# A nanobody at a helix-and-loop site on a Bacillota peptidase

The target was a peptidase from Bacillota, or possibly one domain of it: MKPLSSWIRVAEKKRRFSDKFGYNPTAPREIIFGPQEQSDYYENLLDKSLSENFDYLEIEYGWNADQIRERIEKEKYIFYDC

The starting binder was a nanobody: QVQLQESGGGLVQAGDSLRLSCAASGRTDSIKLMGWFRQAPGKEREFVAASSRRSRLADSVKGRFTISRNNAKNTVYLQMNSLKPEDTAVYYCVAISRLNVPSLLSPDAYDYWGQGTQVTVSS

Computed backbone of the complex, before any changes:
């Protein structure tokens, strides 16, 4: 699991990504709380997207604004049911 | 696997337009990205455009070229407007079915290549 201080760095990259590609690339809980190599891979795709002006997250994960919004709503609901 | 067939190349004059097509066949359901590279004589292959749900264009063609895709036909198109002599090259259709974290601006990222179609722009 990626350290909390590293997620501050990732948050800055996500803001830059959003400015460039028009959506917030919020990672799902499986990436945030999963093995560190999985969240490092996600961060690497953020870095490549920013440096190459290519949406690597859309290509790898199939993400877009609607899919992420829908997932975030689902994850909020799961929290409240706990 | 995946086969790519380009068409639409030819000889045109500067300022003209040309539309390239590339049809994919075989295991087309595995394709994540299709695009175009070009190679001028004596030069390295260079990225031109790619299309997934979004399009990406090289800076040198931005505003003049557009890329589009017909998913039902597994076909990608390169619309080339305001052509210049420096656009003269062999244009290659490219595709990937698996993202292997090299640069998508590099020819090394692409698993599948067409035979190429010649575009010649005279002044």
């Amino acid at each position: 699991m990626k350290p909390l201080s590293s997620w501050i760095r990732v948050a800055e990259k996500k803001r830059r990504f959003s400015d460039k590609f028009g959506y917030n690339p919020t990672a799902p809980r499986e990436i945030i709380f999963g093995p560190q190599e999985q969240s490092d891979y996600y961060e690497n795709l953020l870095d490549k997207s920013l440096s190459e002006n290519f949406d690597y997250l859309e290509i790898e994960y199939g993400w877009n604004a609607d899919q992420i919004r829908e997932r975030i709503e689902k994850e909020k609901y799961i929290f409240y049911d706990c | 696997q995946v086969q790519l067939q380009e068409s639409g190349g030819g000889l045109v004059q500067a300022g003209d337009s040309l539309r390239l097509s590339c049809a994919a066949s075989g295991r087309t359901d595995s394709i994540k990205l299709m695009g175009w590279f070009r190679q001028a004589p004596g030069k390295e292959r260079e990225f031109v455009a790619a299309s997934s749900r979004r399009s990406r264009l090289a800076d040198s063609v931005k505003g003049r070229f557009t890329i589009s895709r017909n998913n039902a036909k597994n076909t990608v198109y390169l619309q080339m407007n305001s052509l210049k002599p420096e656009d003269t090259a062999v244009y290659y259709c490219v595709a990937i079915s698996r993202l292997n974290v090299p640069s998508l601006l590099s020819p090394d990222a692409y698993d599948y290549w067409g035979q190429g179609t010649q575009v010649t722009v005279s002044s």

The site centered on target residues 52 to 60, where a loop bearing F54 ran between helices. It combined hydrophobic side chains (F54, Y56, I59) with acidic ones (E52, D55, E58, E60), and F21, Y41 and K48 lay nearby. Numbering ran sequentially along each chain, not by an antibody scheme.

All structures and outcomes here were computed, and none was tested by experiment. Each mutant was made from the current lead, the best design so far, and compared with it.

## CDR2 and the acidic side chains

Binder R54 formed a salt bridge with target D55 and a hydrogen bond to the backbone of target F21. Replacing it, R to M at position 54, was disfavored by the calculation, and no reliable pose emerged. Methionine kept a long side chain but probably could not supply either polar contact.

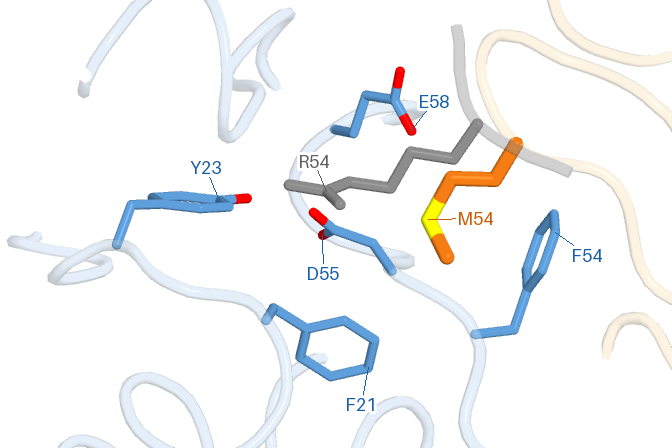
R to M at position 54 near target F21 and D55, with the old side chain gray, the new one orange and target residues blue. Only one of the repeated predictions is pictured each time, with dashes for its possible hydrogen bonds; only those that persist from model to model count as bonds in the text.

One mutant combined S to V at position 52, R to H at 53 and V to M at 101. Binder S52 and R53 had hydrogen-bonded to target E58, while V101 touched target Y41 and K48. The calculation strongly disfavored it. Its placement was uncertain, and lost bonding to E58 was only one possible cause.

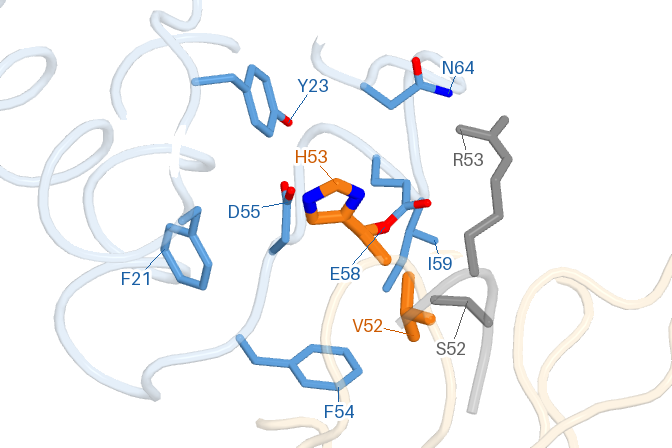
S to V at position 52 and R to H at 53, near target D55, E58 and I59.

## The surface around target F54

Binder L33 lay against target F54 and I59, and L104 against target F54 and Y56. The replacements L to T at position 33, R to T at 53 and L to R at 104 altered both, along with the arginine at target E58. They were heavily disfavored and gave no dependable pose. Polar groups may have suited the hydrophobic patch poorly, though no replacement was isolated.

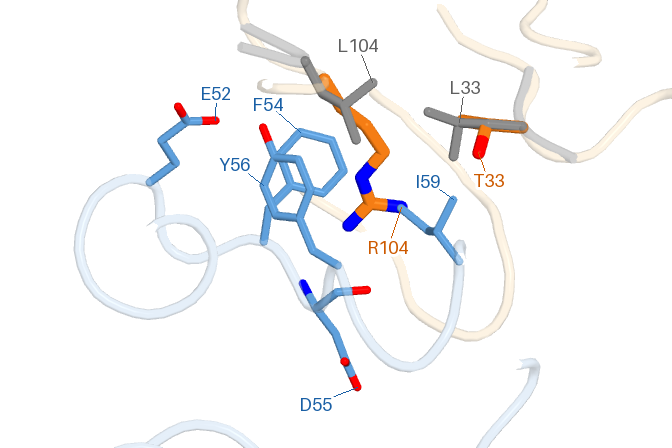
L to T at position 33 and L to R at 104, overlaid on the earlier pose near target F54, Y56 and I59.

Pairing S to H at position 52 with L to A at 104 changed a partner of target E58 and a leucine covering target F54 and Y56. This mutant was disfavored, with its docking unresolved. Histidine may have crowded E58, or alanine may have left the rings exposed.

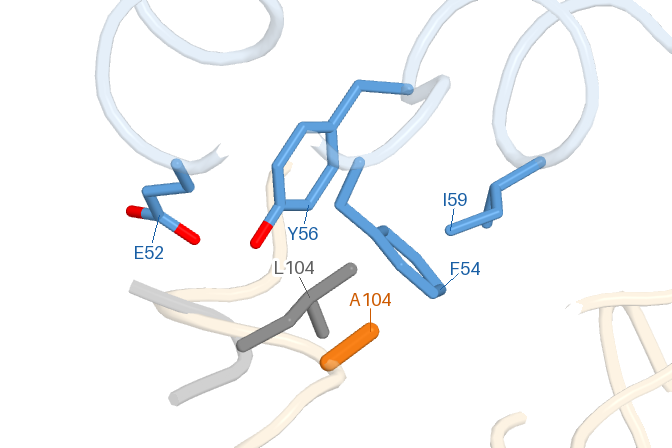
L to A at position 104, near target F54, Y56 and I59.

## Contacts around target E52

Binder S103 hydrogen-bonded to target E52. The calculation disfavored S to G at position 103 by a wide margin and found no convincing pose. Losing the hydroxyl was the likely reason, perhaps compounded by a looser CDR3.

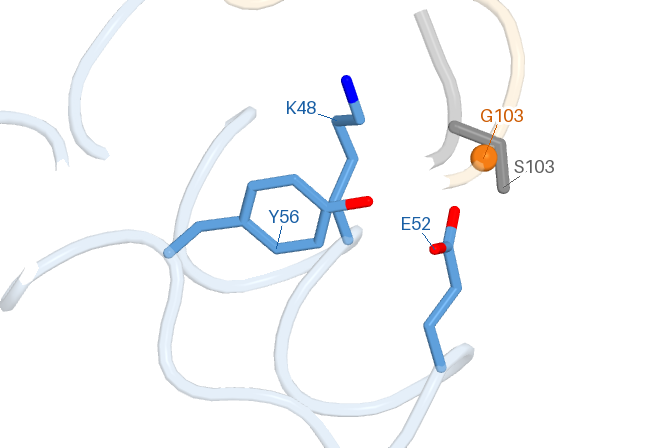
S to G at position 103, near target K48, E52 and Y56.

Binder R56 bonded to the backbone of target E52 and N53 and rested against N53 and F54. Changing R to M at position 56 was disfavored. The complex was poorly defined, plausibly because methionine could pack but could not donate a side-chain hydrogen bond.

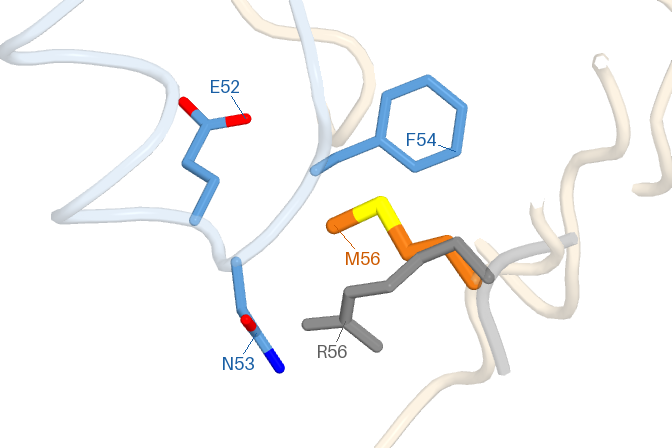
R to M at position 56, near target E52, N53 and F54.

The same arginine changed in a mutant with R to H at position 56 and Y to L at 110, where the tyrosine had only grazed target F54. The calculation came out strongly against the pair, and no pose was secure. Histidine may have been too short to reach the target backbone, or Y110 may have supported CDR3.

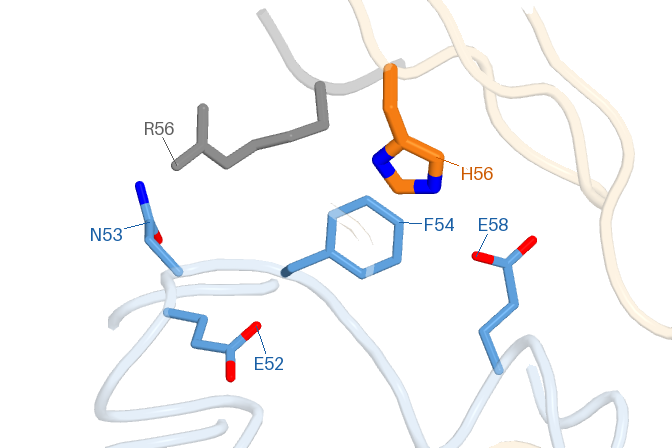
R to H at position 56, near target E52, N53 and F54.

## The flanks of the site

Another mutant carried R to N at positions 53 and 54, with L to V at 105. The arginines had engaged target E58, G62, D55 and F21, and the leucine had touched target E52 and F54. It was disfavored and could not be placed reliably. Shorter side chains and the loss of two positive charges beside an acidic surface could both have contributed.

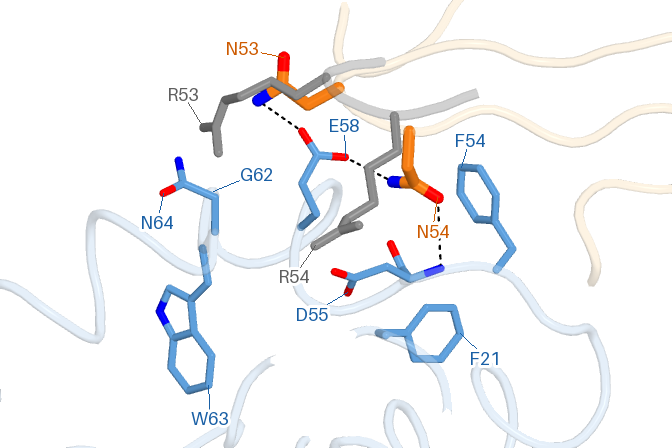
R to N at positions 53 and 54, near target F21, D55 and E58.

Binder L99 nestled against target Y56 and E60. The calculation disfavored L to F at position 99, leaving the pose in doubt. A rigid ring presumably fitted this space less well than a branched aliphatic chain.

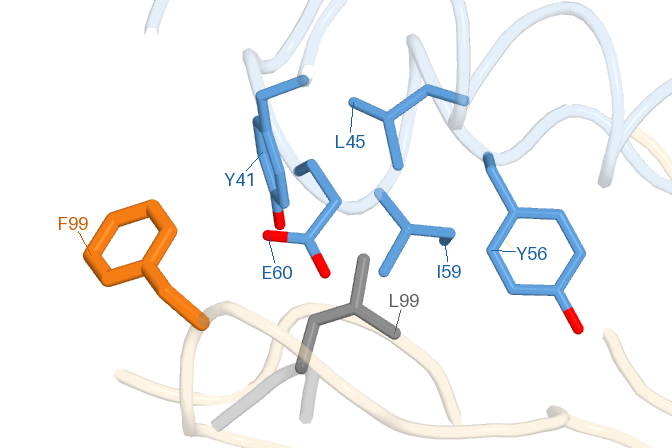
L to F at position 99, near target Y56, I59 and E60.

## CDR3 along target K48 and Y56

Binder V101 touched target Y41 and made a backbone hydrogen bond to target K48. It was replaced, V to G at position 101, together with L to Y at 104, the position over target F54 and Y56. The calculation favored this mutant, which became the current lead.

Binder G101 kept the bond to K48, and Y104 kept both the F54 contact and a backbone bond to target Y56. Binder N100 now met target Y41, and K32 formed a salt bridge with target E60. Binder F47 and A50 left target F54, and L33 left I59. Glycine may have let the loop settle around the larger ring, but the two effects could not be separated.

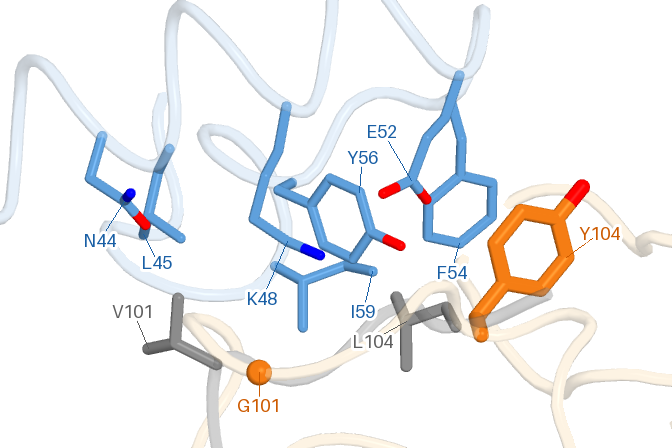
V to G at position 101 and L to Y at 104, near target K48, F54 and Y56.

Binder P102 had a backbone hydrogen bond to target K48. Exchanging P to R at position 102 was favored, and the current lead took on this replacement. The arginine only brushed target K48 and Y56, so its own contacts did not explain the gain. Binder K32 and L33 regained target I59, K32 bonded to the E60 backbone, and N100 left Y41. Removing proline's constraint may have reseated the loops.

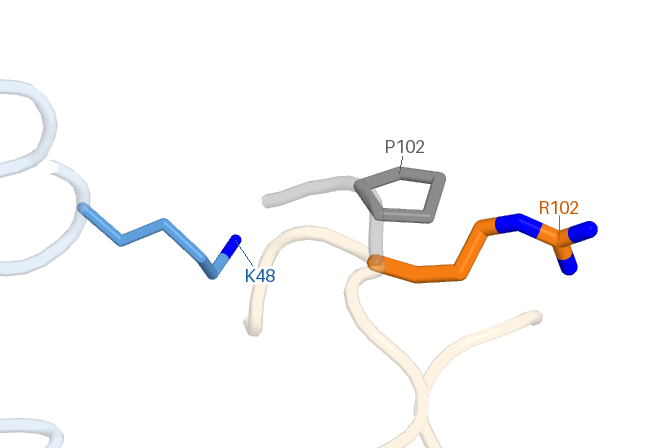
P to R at position 102, beside target K48.

## The edge at target E58 to E60

In the current lead, binder R53 lay along target E58 and N64, with a backbone bond to E58. The calculation sharply disfavored R to M at position 53. The nanobody shifted, methionine found no lasting contact, and binder R54 lost a bond to the target K20 backbone. Arginine's charge probably helped locate CDR2 on this acidic edge.

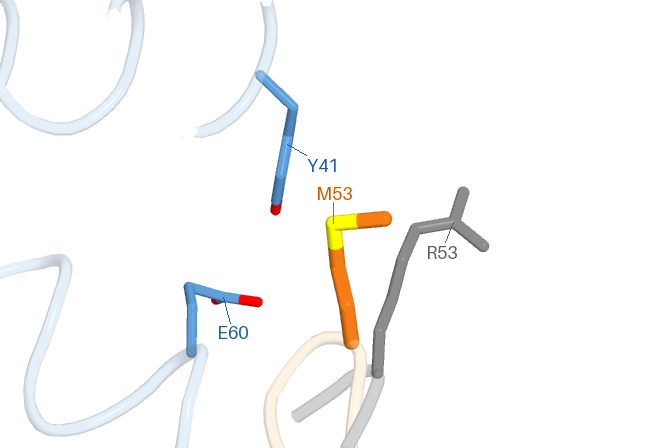
R to M at position 53, with the old binder overlaid on the new pose and target Y41 and E60 drawn.

Combining R to N at position 54 with L to D at 99 altered the partner of target K20 and the leucine against target Y56, I59 and E60. The mutant was strongly disfavored and lacked a trustworthy pose. Aspartate would have put a negative charge beside E60, although the shortened residue 54 may have shared the blame.

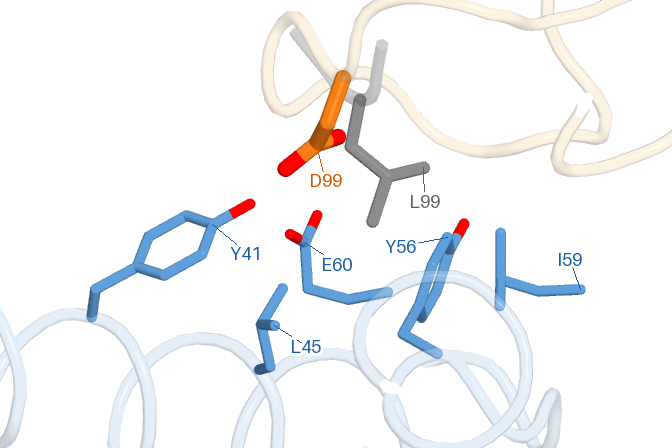
L to D at position 99, overlaid on the earlier pose near target Y56, I59 and E60.

A further mutant joined K to T at position 32, R to I at 56 and Y to L at 104. Binder K32 had held target I59 and E60, R56 target N53 and F54, and Y104 target F54 and Y56. The calculation weighed heavily against it. The pose moved, T32 had no stable partner, I56 retained only F54, and binder L33 lost F54. Since L104 preserved the tyrosine's contacts, the missing polar bonds at 32 and 56 were the likelier cause, despite new backbone bonds from binder N100 and G101.

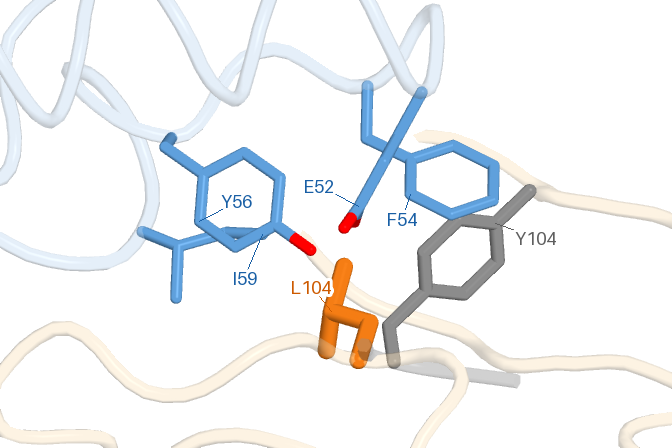
Y to L at position 104, near target F54, Y56 and I59.

## The target loop and its adjoining helix

Binder D29 and S55 had no persistent target contacts, while R56 touched target F54 and bonded to the N53 backbone. The replacements D to S at position 29, S to T at 55 and R to Y at 56 were favored by the calculation, and all three entered the current lead.

Binder S29 and T55 still had no steady partner, but Y56 packed against target F54 and bonded to the D55 backbone. Binder S52 regained target E58, and R54 traded its K20 bond for packing on F21. Binder K32 lost its salt bridge. Tyrosine plausibly supplied both packing and a hydrogen bond, which methionine and isoleucine could not, though its contribution was not isolated.

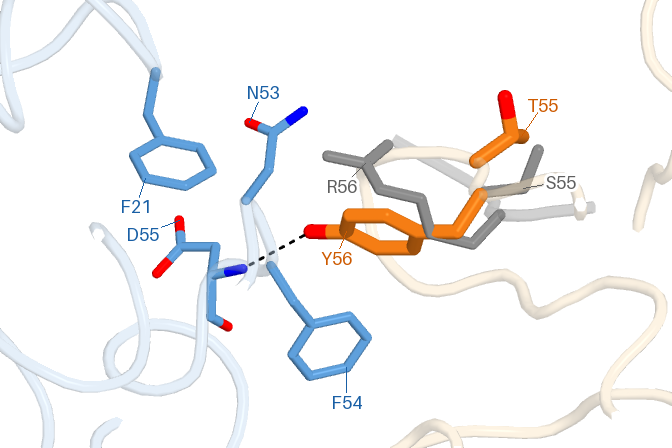
S to T at position 55 and R to Y at 56, near target F21, F54 and D55.

Binder S103 still hydrogen-bonded to target E52. Replacing it, S to R at position 103, was strongly disfavored. Arginine packed against E52 and formed a salt bridge with it, but binder L99 lost contact with target L45. With glycine also disfavored, this position seemed to need a small hydrogen-bonding side chain.

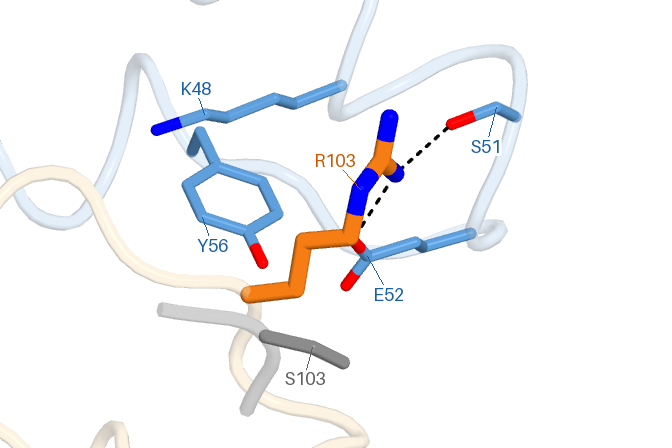
S to R at position 103, near target K48, E52 and Y56.

## The whole interface

The best design carried S29, T55, Y56, G101, R102 and Y104, and the calculation greatly favored it over the start, with a confidently predicted interface: QVQLQESGGGLVQAGDSLRLSCAASGRTSSIKLMGWFRQAPGKEREFVAASSRRTYLADSVKGRFTISRNNAKNTVYLQMNSLKPEDTAVYYCVAISRLNGRSYLSPDAYDYWGQGTQVTVSS

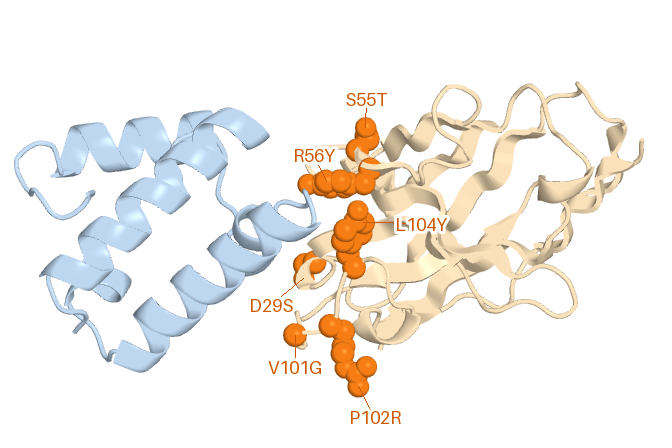
The final complex, with the target pale blue, the binder pale orange and side chains that differ from the start as orange spheres.

The predictions favored covering target F54, Y56 and I59 with leucines at binder positions 33 and 99 and tyrosines at 56 and 104. Around this core, they favored serines at 52 and 103 for target E58 and E52, lysine at 32 for I59 and E60, and arginines at 53 and 54 for E58 and F21. Glycine at 101 sufficed for a backbone bond to target K48, and arginine was preferred to proline at 102. Several of these preferences rested on combined replacements.

The predictions argued against methionine in place of the CDR2 arginines, a ring or probably an acid at 99, and either removing or greatly enlarging the side chain at 103, even to gain a salt bridge.